# Minibinder variants against a NinB family protein

The binder covers a helix near the C-terminus of a NinB family protein from Burkholderiales, together with the long loop that follows it. Both parts of this surface mix nonpolar and charged side chains.

Target sequence: MAKQVFHLVNDAVRRNARQAILNAPEGYMCDISPPTKKRIQEEKYHAMIGDIAKQVDLIGCRRSAEDAKRLLIDAFARVMREAGTPLRQEGRILPSLDGSGFVQLGIQSRKFTVKEASEFIEYLYAFGSERGVFWSERVDIPEWVK

Starting minibinder, 91 residues: MRYFERFLKKYGRKKAVKLMKRLKEAALEAAKEGGVSSYAEASKIIIELLSEEGGITREDVIQLLFMNVFRTKEAAEAFVDYVIEKYEKNR

Predicted complex (target, then binder):
Amino acid sequence: MAKQVFHLVNDAVRRNARQAILNAPEGYMCDISPPTKKRIQEEKYHAMIGDIAKQVDLIGCRRSAEDAKRLLIDAFARVMREAGTPLRQEGRILPSLDGSGFVQLGIQSRKFTVKEASEFIEYLYAFGSERGVFWSERVDIPEWVK
Amino acid sequence: MRYFERFLKKYGRKKAVKLMKRLKEAALEAAKEGGVSSYAEASKIIIELLSEEGGITREDVIQLLFMNVFRTKEAAEAFVDYVIEKYEKNR
């Protein structure tokens, strides 16, 4: 879909959304809605993957968030298969066109069910916490504690 | 790292992760609301961890909060000590 989406989490994004509304052609629609549960989950595990990628060596070195995501999804898929609850998308491995190896067509996290995304988030918590990850989604102390 | 290992050993991986998730979510929700009563669930979890389970120390809880909930270790320490003090006064 060729529509613009703004998640209103800070002033910069709010300003960008405002500008997009002001510049929109006459007759365009503007929809404002709460985020879906899937959207909330997606943002959470992407942040967690980023935290892991910044703090944990994966297969000998630090990896980009994109590569870390692929490695972590693969690891998660294997855990789910061994537990008897394979992901809906599992089994997308095909021989290479020349027959010399295998191509994994990929599991797309955006297509996880709500339950699968919940399990993935729990997997990431375990994975990162065991490896000493400090999660970026954290808060300041409440003023009244002082 | 080793402090989280004690948490995992006591509760097992699945339960430990669910407890951490509950604590983190309770604290984040409370921070959005900003009131003292909003932190009641987080406080309850902390007291449960410290009171009756054995093997989980004040330092373990502080580190857990620092990794998951509060941006600084000092904030985690202050919060844990606040919770402990309130529990003792309201017992």

Binder helices 1 and 2 meet the target helix around Tyr125 and Glu130, while helices 3 to 5 follow the target loop from Gly132 to Val145. All structures and outcomes here are computed, and none is measured. Each candidate makes one edit to the parent, the best design so far.

## Phenylalanine in place of Val69

Binder Val69, in helix 4, shares a backbone hydrogen bond with target Val139. Should phenylalanine replace it, recognition is predicted to deteriorate sharply. No reliable pose emerges, and the ring may be a poor fit where the backbones meet.

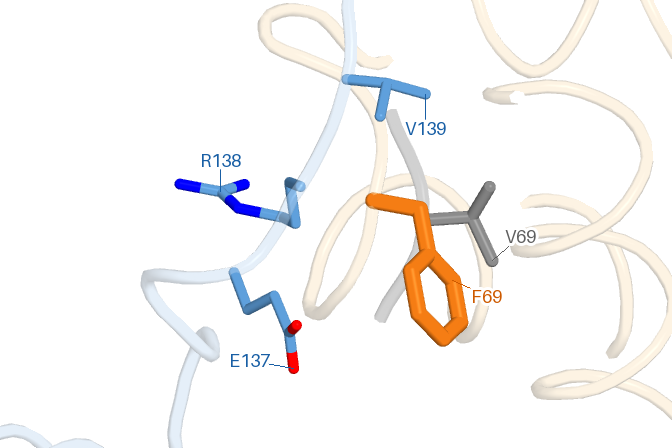
Phenylalanine in place of Val69, overlaid on the parent's pose, with the old side chain gray, the new one orange and target Glu137, Arg138 and Val139 blue. These views use one predicted model apiece and draw its polar contacts as dashes; the text follows the consensus of the predictions, so the two can differ.

## Serine in place of Lys24

In binder helix 2, Lys24 lies against target Tyr125 and Glu137 and hydrogen-bonds to the Glu137 backbone. The serine candidate outperforms the parent in predicted binding and is carried forward. Ser24 only grazes Tyr125, while binder Tyr3 gains a hydrogen bond to target Ser129 and some contacts with target Trp144 lapse. A shorter side chain may let the helices settle better.

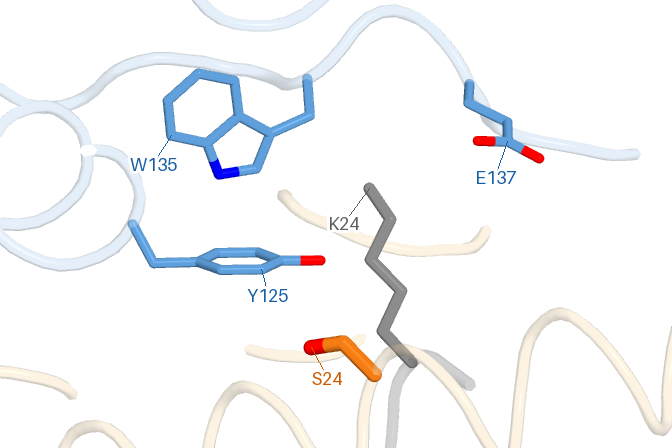
Serine in place of Lys24, beside target Tyr125, Trp135 and Glu137.

## Tyrosine in place of Phe4

Phe4, in binder helix 1, rests on target Ala126, Ser129 and Glu130. With tyrosine in place, modelled binding is far weaker than the parent's. The binder's placement becomes uncertain, perhaps because this patch cannot accommodate the added hydroxyl.

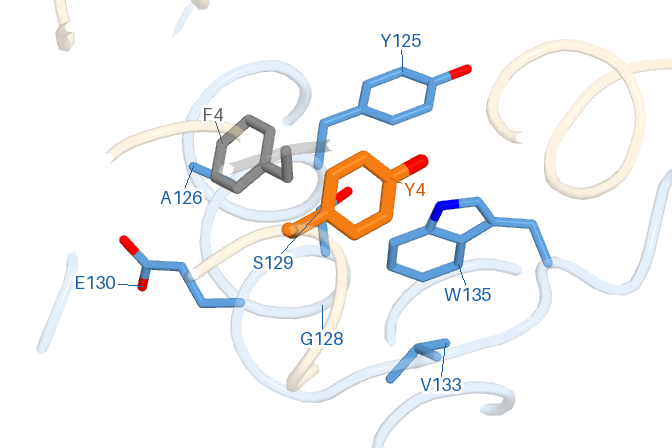
Tyrosine in place of Phe4, overlaid near target Ala126, Ser129 and Glu130.

## Arginine in place of Phe70

Binder loop residue Phe70 touches target Val139 and Ile141, and its backbone hydrogen-bonds to target Arg138. Modelling suggests that arginine greatly loosens binding. No dependable complex results, plausibly because a flexible, charged side chain suits these nonpolar neighbours poorly.

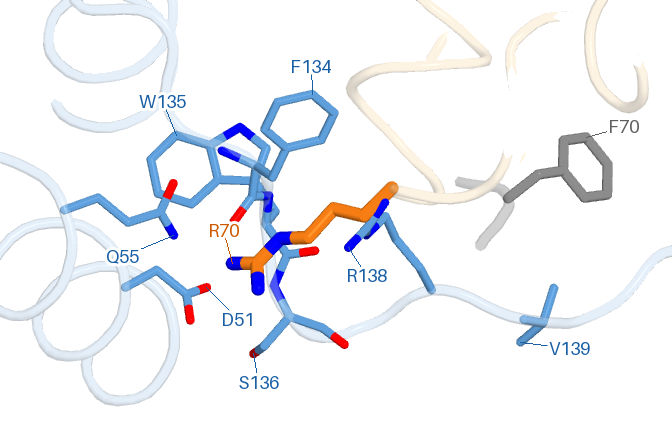
Arginine in place of Phe70, overlaid near target Phe134, Arg138 and Val139.

## Methionine in place of Ala30

Ala30, in binder helix 2, just brushes target Trp144. Next to the parent, the methionine candidate is predicted to bind far worse. It finds no clear pose. Crowding is possible, but alanine's slight contact does not explain the loss.

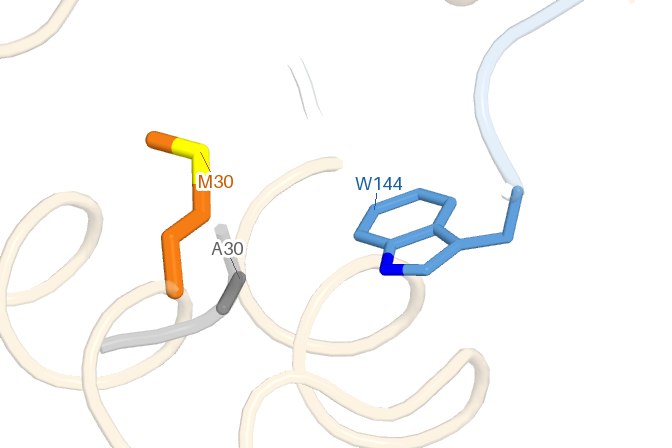
Methionine in place of Ala30, overlaid near target Trp144.

## Asparagine in place of Arg13

Arg13, in binder helix 2, forms a salt bridge with target Glu130. Should asparagine replace it, recognition is expected to deteriorate badly. Short and neutral, Asn13 hardly reaches Glu130, and binder Tyr3 and Phe4 lose contacts with the target helix. The bridge probably anchors this end of the interface.

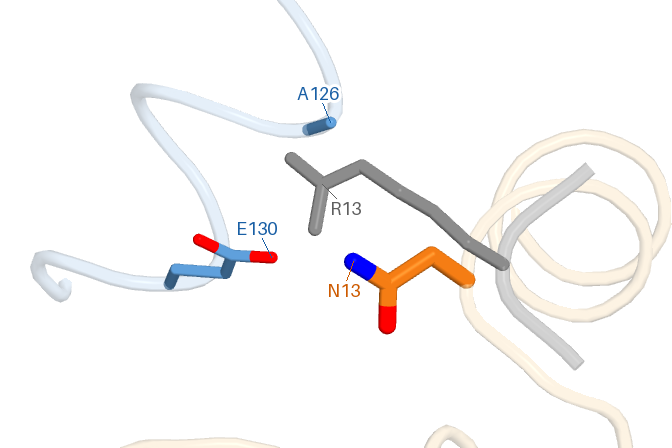
Asparagine in place of Arg13, beside target Ala126 and Glu130.

## Leucine in place of Val69

Binder Val69 still pairs with the backbone of target Val139. The leucine candidate falls far short of the parent in computed binding and has no reliable pose. Nonpolar character alone seems insufficient, and valine's compact shape, branched next to the backbone, may matter.

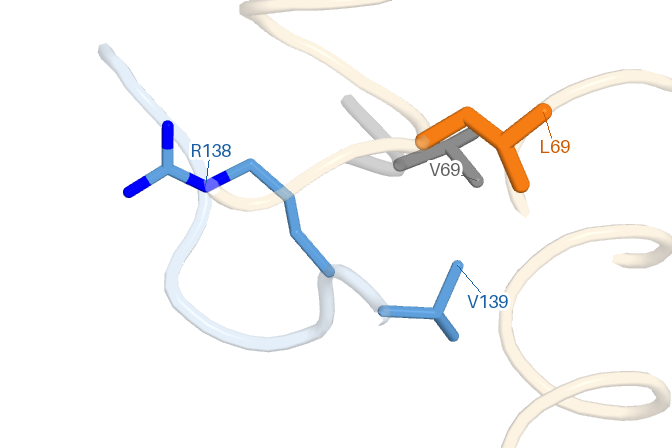
Leucine in place of Val69, beside target Arg138 and Val139.

## Glutamine in place of Leu28

Leu28, in binder helix 2, sits against target Glu137 and Val139. With glutamine in place, predicted binding is much weaker than the parent's. Gln28 hydrogen-bonds to the Glu137 backbone but gives up leucine's packing, and binder Lys32 loses its salt bridge to Glu137. The new bond apparently cannot repay these losses.

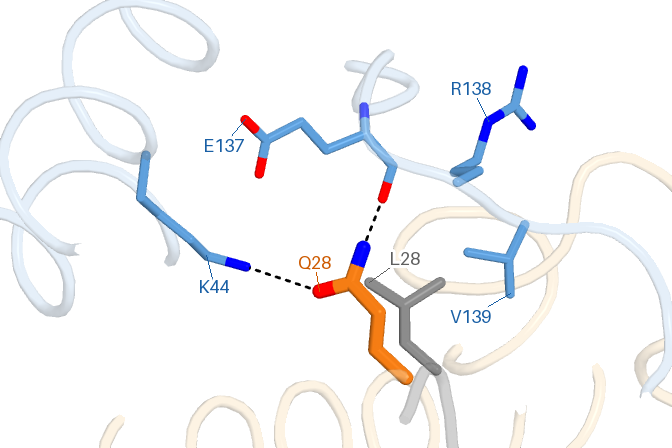
Glutamine in place of Leu28, beside target Lys44, Glu137 and Val139.

## Phenylalanine in place of Val69, with Ser24

This edit returns to the backbone partner of target Val139, now in the Ser24 parent. Modelling suggests that it loosens binding severely. The pose is again unresolved, so Ser24 does not appear to make room for the ring.

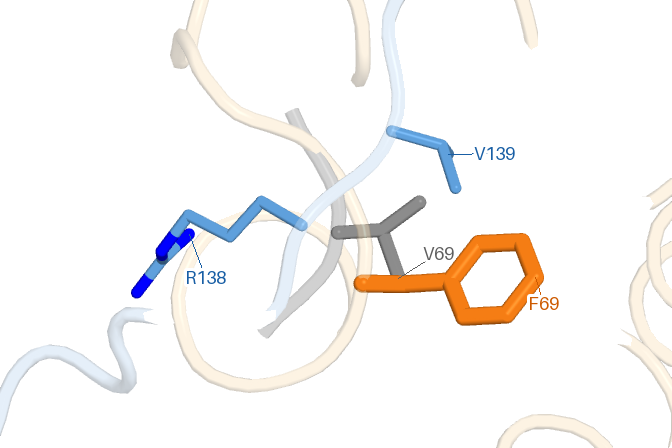
Phenylalanine in place of Val69, beside target Arg138 and Val139.

## Isoleucine in place of Ala75

Ala75, in binder helix 5, contacts target Ile141. Next to the parent, the isoleucine candidate is expected to bind far worse. No convincing pose remains. Alanine's methyl group probably leaves space for Ile141 that a bulkier side chain takes away.

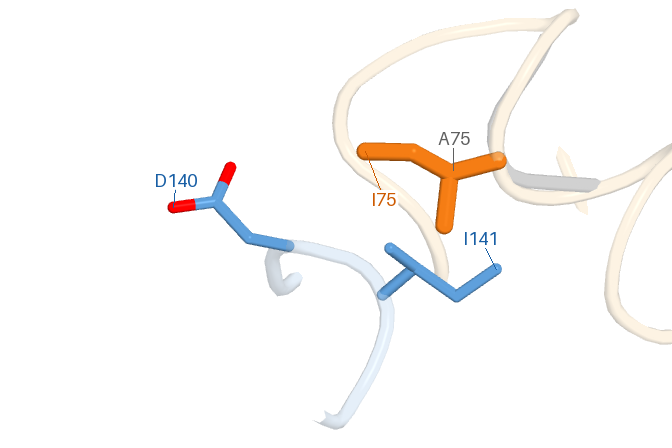
Isoleucine in place of Ala75, overlaid near target Asp140 and Ile141.

## Lysine in place of Leu28

Binder Leu28 offers a nonpolar surface to target Glu137 and Val139. Should lysine replace it, predicted recognition deteriorates steeply. Like glutamine, Lys28 trades packing for a hydrogen bond to the Glu137 backbone, and it also brings positive charge near target Lys44. Lost packing is the likely shared cause, with repulsion perhaps adding to it.

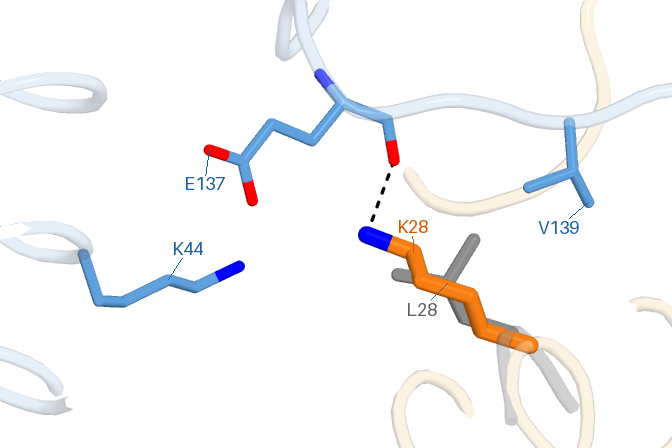
Lysine in place of Leu28, beside target Lys44, Glu137 and Val139.

## Leucine in place of Phe4

Binder Phe4 spans target Ala126, Ser129 and Glu130. The leucine candidate underperforms the parent in predicted binding. Leu4 reaches only Ser129, which loses its hydrogen bond to binder Tyr3. Together with the tyrosine result, this suggests a preference for a broad, wholly nonpolar ring.

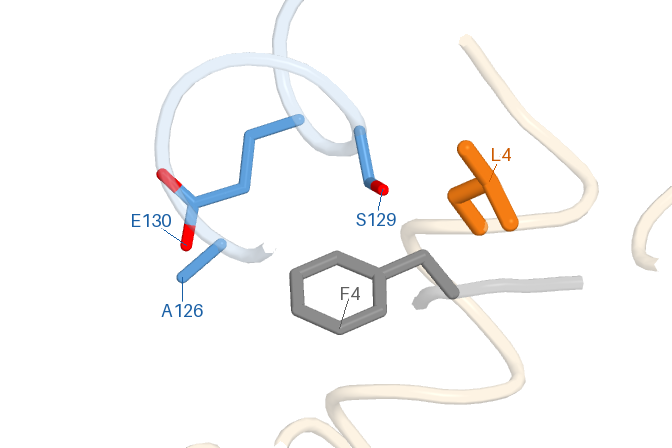
Leucine in place of Phe4, beside target Ala126, Ser129 and Glu130.

## Aspartate in place of Val69

Binder Val69 holds target Val139 through the main chain. With aspartate in place, computed binding is far weaker than the parent's, and no trustworthy pose appears. Since both larger and charged replacements fare poorly, valine's shape and nonpolar character may together support the backbone pairing.

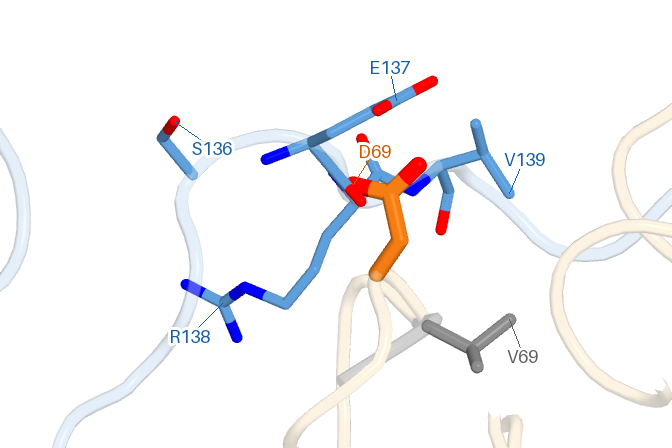
Aspartate in place of Val69, overlaid near target Ser136 through Val139.

## Valine in place of Phe70

Binder Phe70 lies across target Val139 and Ile141. The modelled complex suggests that valine greatly loosens binding. Val70 only skims target Arg138 and Val139, and contacts shift elsewhere. As with arginine, losing the large nonpolar ring is the likely cost.

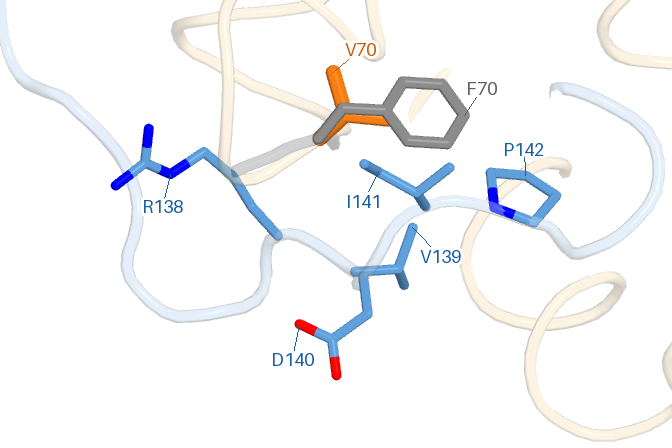
Valine in place of Phe70, beside target Arg138 through Pro142.

## Proline in place of Val36

Val36, at the start of binder helix 3, has no lasting target contact in the parent. The proline candidate is predicted to bind better and becomes the parent. Pro36 makes no steady contact either, but binder Arg2 now meets target Gly132 and binder Phe79 meets target Val145. The effect seems indirect, perhaps from proline stiffening the entry to the helix.

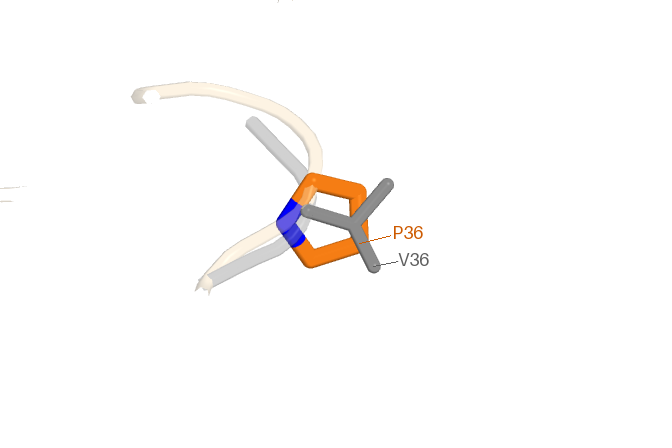
Proline in place of Val36, with no target residue near enough to draw.

## Lysine in place of Gly35

Gly35, in the adjoining binder loop, has no consistent target partner. With lysine in place, predicted binding is stronger than the parent's, and the edit is kept. Lys35 only grazes target Trp144. Elsewhere, some packing is lost, but binder Arg2 and Lys21 gain hydrogen bonds to the target's Glu130 backbone and Ser118 respectively, and binder Glu25 forms a salt bridge with target Lys44. Replacing flexible glycine may steady the loop.

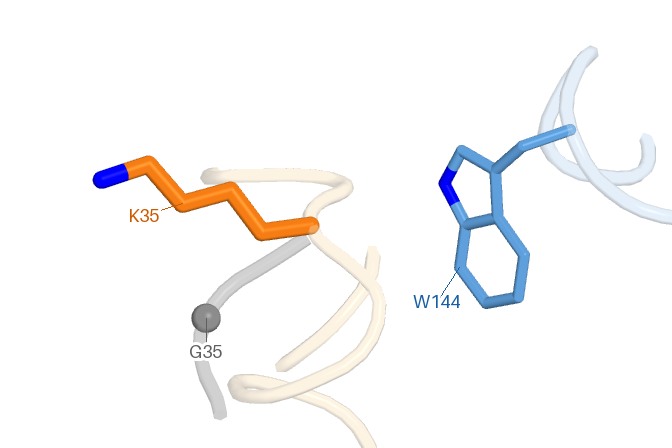
Lysine in place of Gly35 near target Trp144, with the old binder overlaid on the new pose.

## Phenylalanine in place of Val69, with Lys35 and Pro36

Binder Val69 keeps its backbone bond to target Val139 in the updated parent. Should phenylalanine replace it here, recognition is expected to deteriorate drastically. Again no pose is dependable, suggesting a local constraint that the retained edits do not relieve.

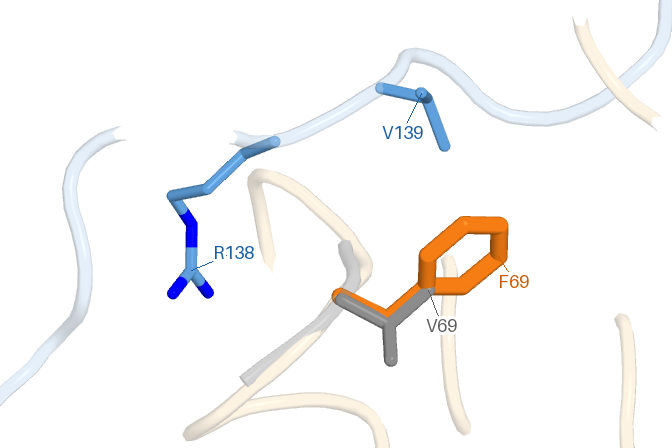
Phenylalanine in place of Val69, beside target Arg138 and Val139.

## Tryptophan in place of Lys35

Binder Lys35 lightly touches target Trp144. The tryptophan candidate roughly matches the parent in predicted binding, so lysine stays. Trp35 finds no lasting partner, and contacts elsewhere are both gained and lost. This suggests that lysine's charge matters less than the absence of glycine.

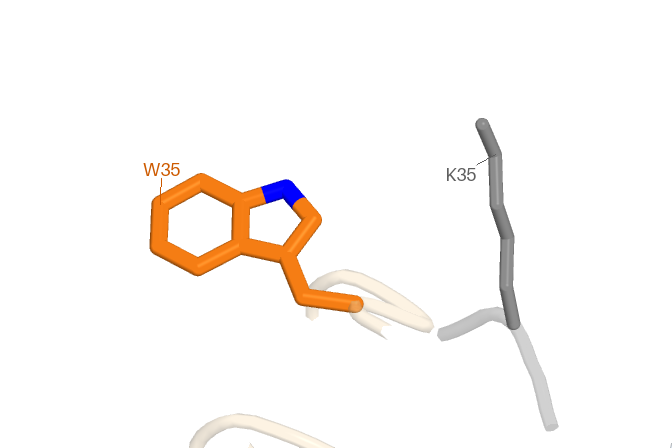
Tryptophan in place of Lys35, with the old binder overlaid and no target residue near enough to draw.

## Tryptophan in place of Met67

Met67, in binder helix 4, covers target Gly132, Val133 and Phe134 and shares a backbone hydrogen bond with target Trp135. The modelled complex suggests that tryptophan leaves binding about unchanged, and methionine stays. Trp67 keeps the packing without the backbone bond, a loss that new contacts with target Tyr125 and Ser129 elsewhere may offset.

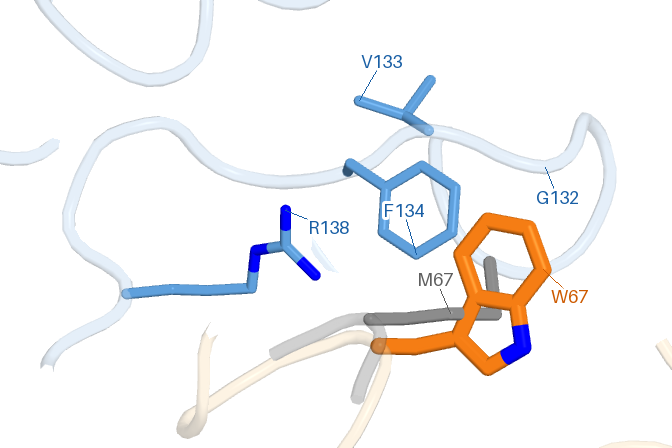
Tryptophan in place of Met67, beside target Gly132, Val133 and Phe134.

## Ser24, Lys35 and Pro36 together

The best design in the series carries serine in place of Lys24, lysine in place of Gly35 and proline in place of Val36. It ranks far above the start in predicted binding, with a confidently modelled interface.

Final sequence: MRYFERFLKKYGRKKAVKLMKRLSEAALEAAKEGKPSSYAEASKIIIELLSEEGGITREDVIQLLFMNVFRTKEAAEAFVDYVIEKYEKNR

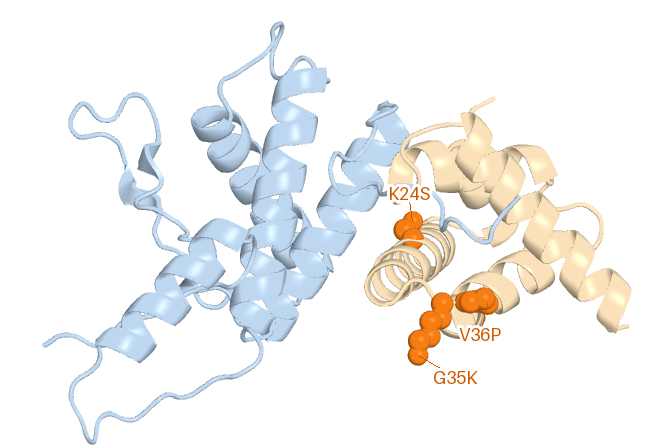
The final complex, with the target pale blue, the binder pale orange and side chains that differ from the start as orange spheres.

Along the target loop, the predictions favor closely fitted nonpolar binder residues: leucine at 28 against target Val139, valine at 69 where the backbones pair, phenylalanine at 70 across target Val139 and Ile141, and a small alanine at 75. On the target helix, they favor phenylalanine at binder position 4 and arginine at 13, which reaches target Glu130.

They also favor a small serine at binder position 24, proline at 36 and a side chain at 35, where lysine and tryptophan do about equally well. Position 67 accepts methionine or tryptophan. The predictions disfavor added bulk at 30, 69 and 75, polar or charged replacements at 4, 28, 69 and 70, smaller side chains at 4 and 70, and loss of the salt bridge at 13.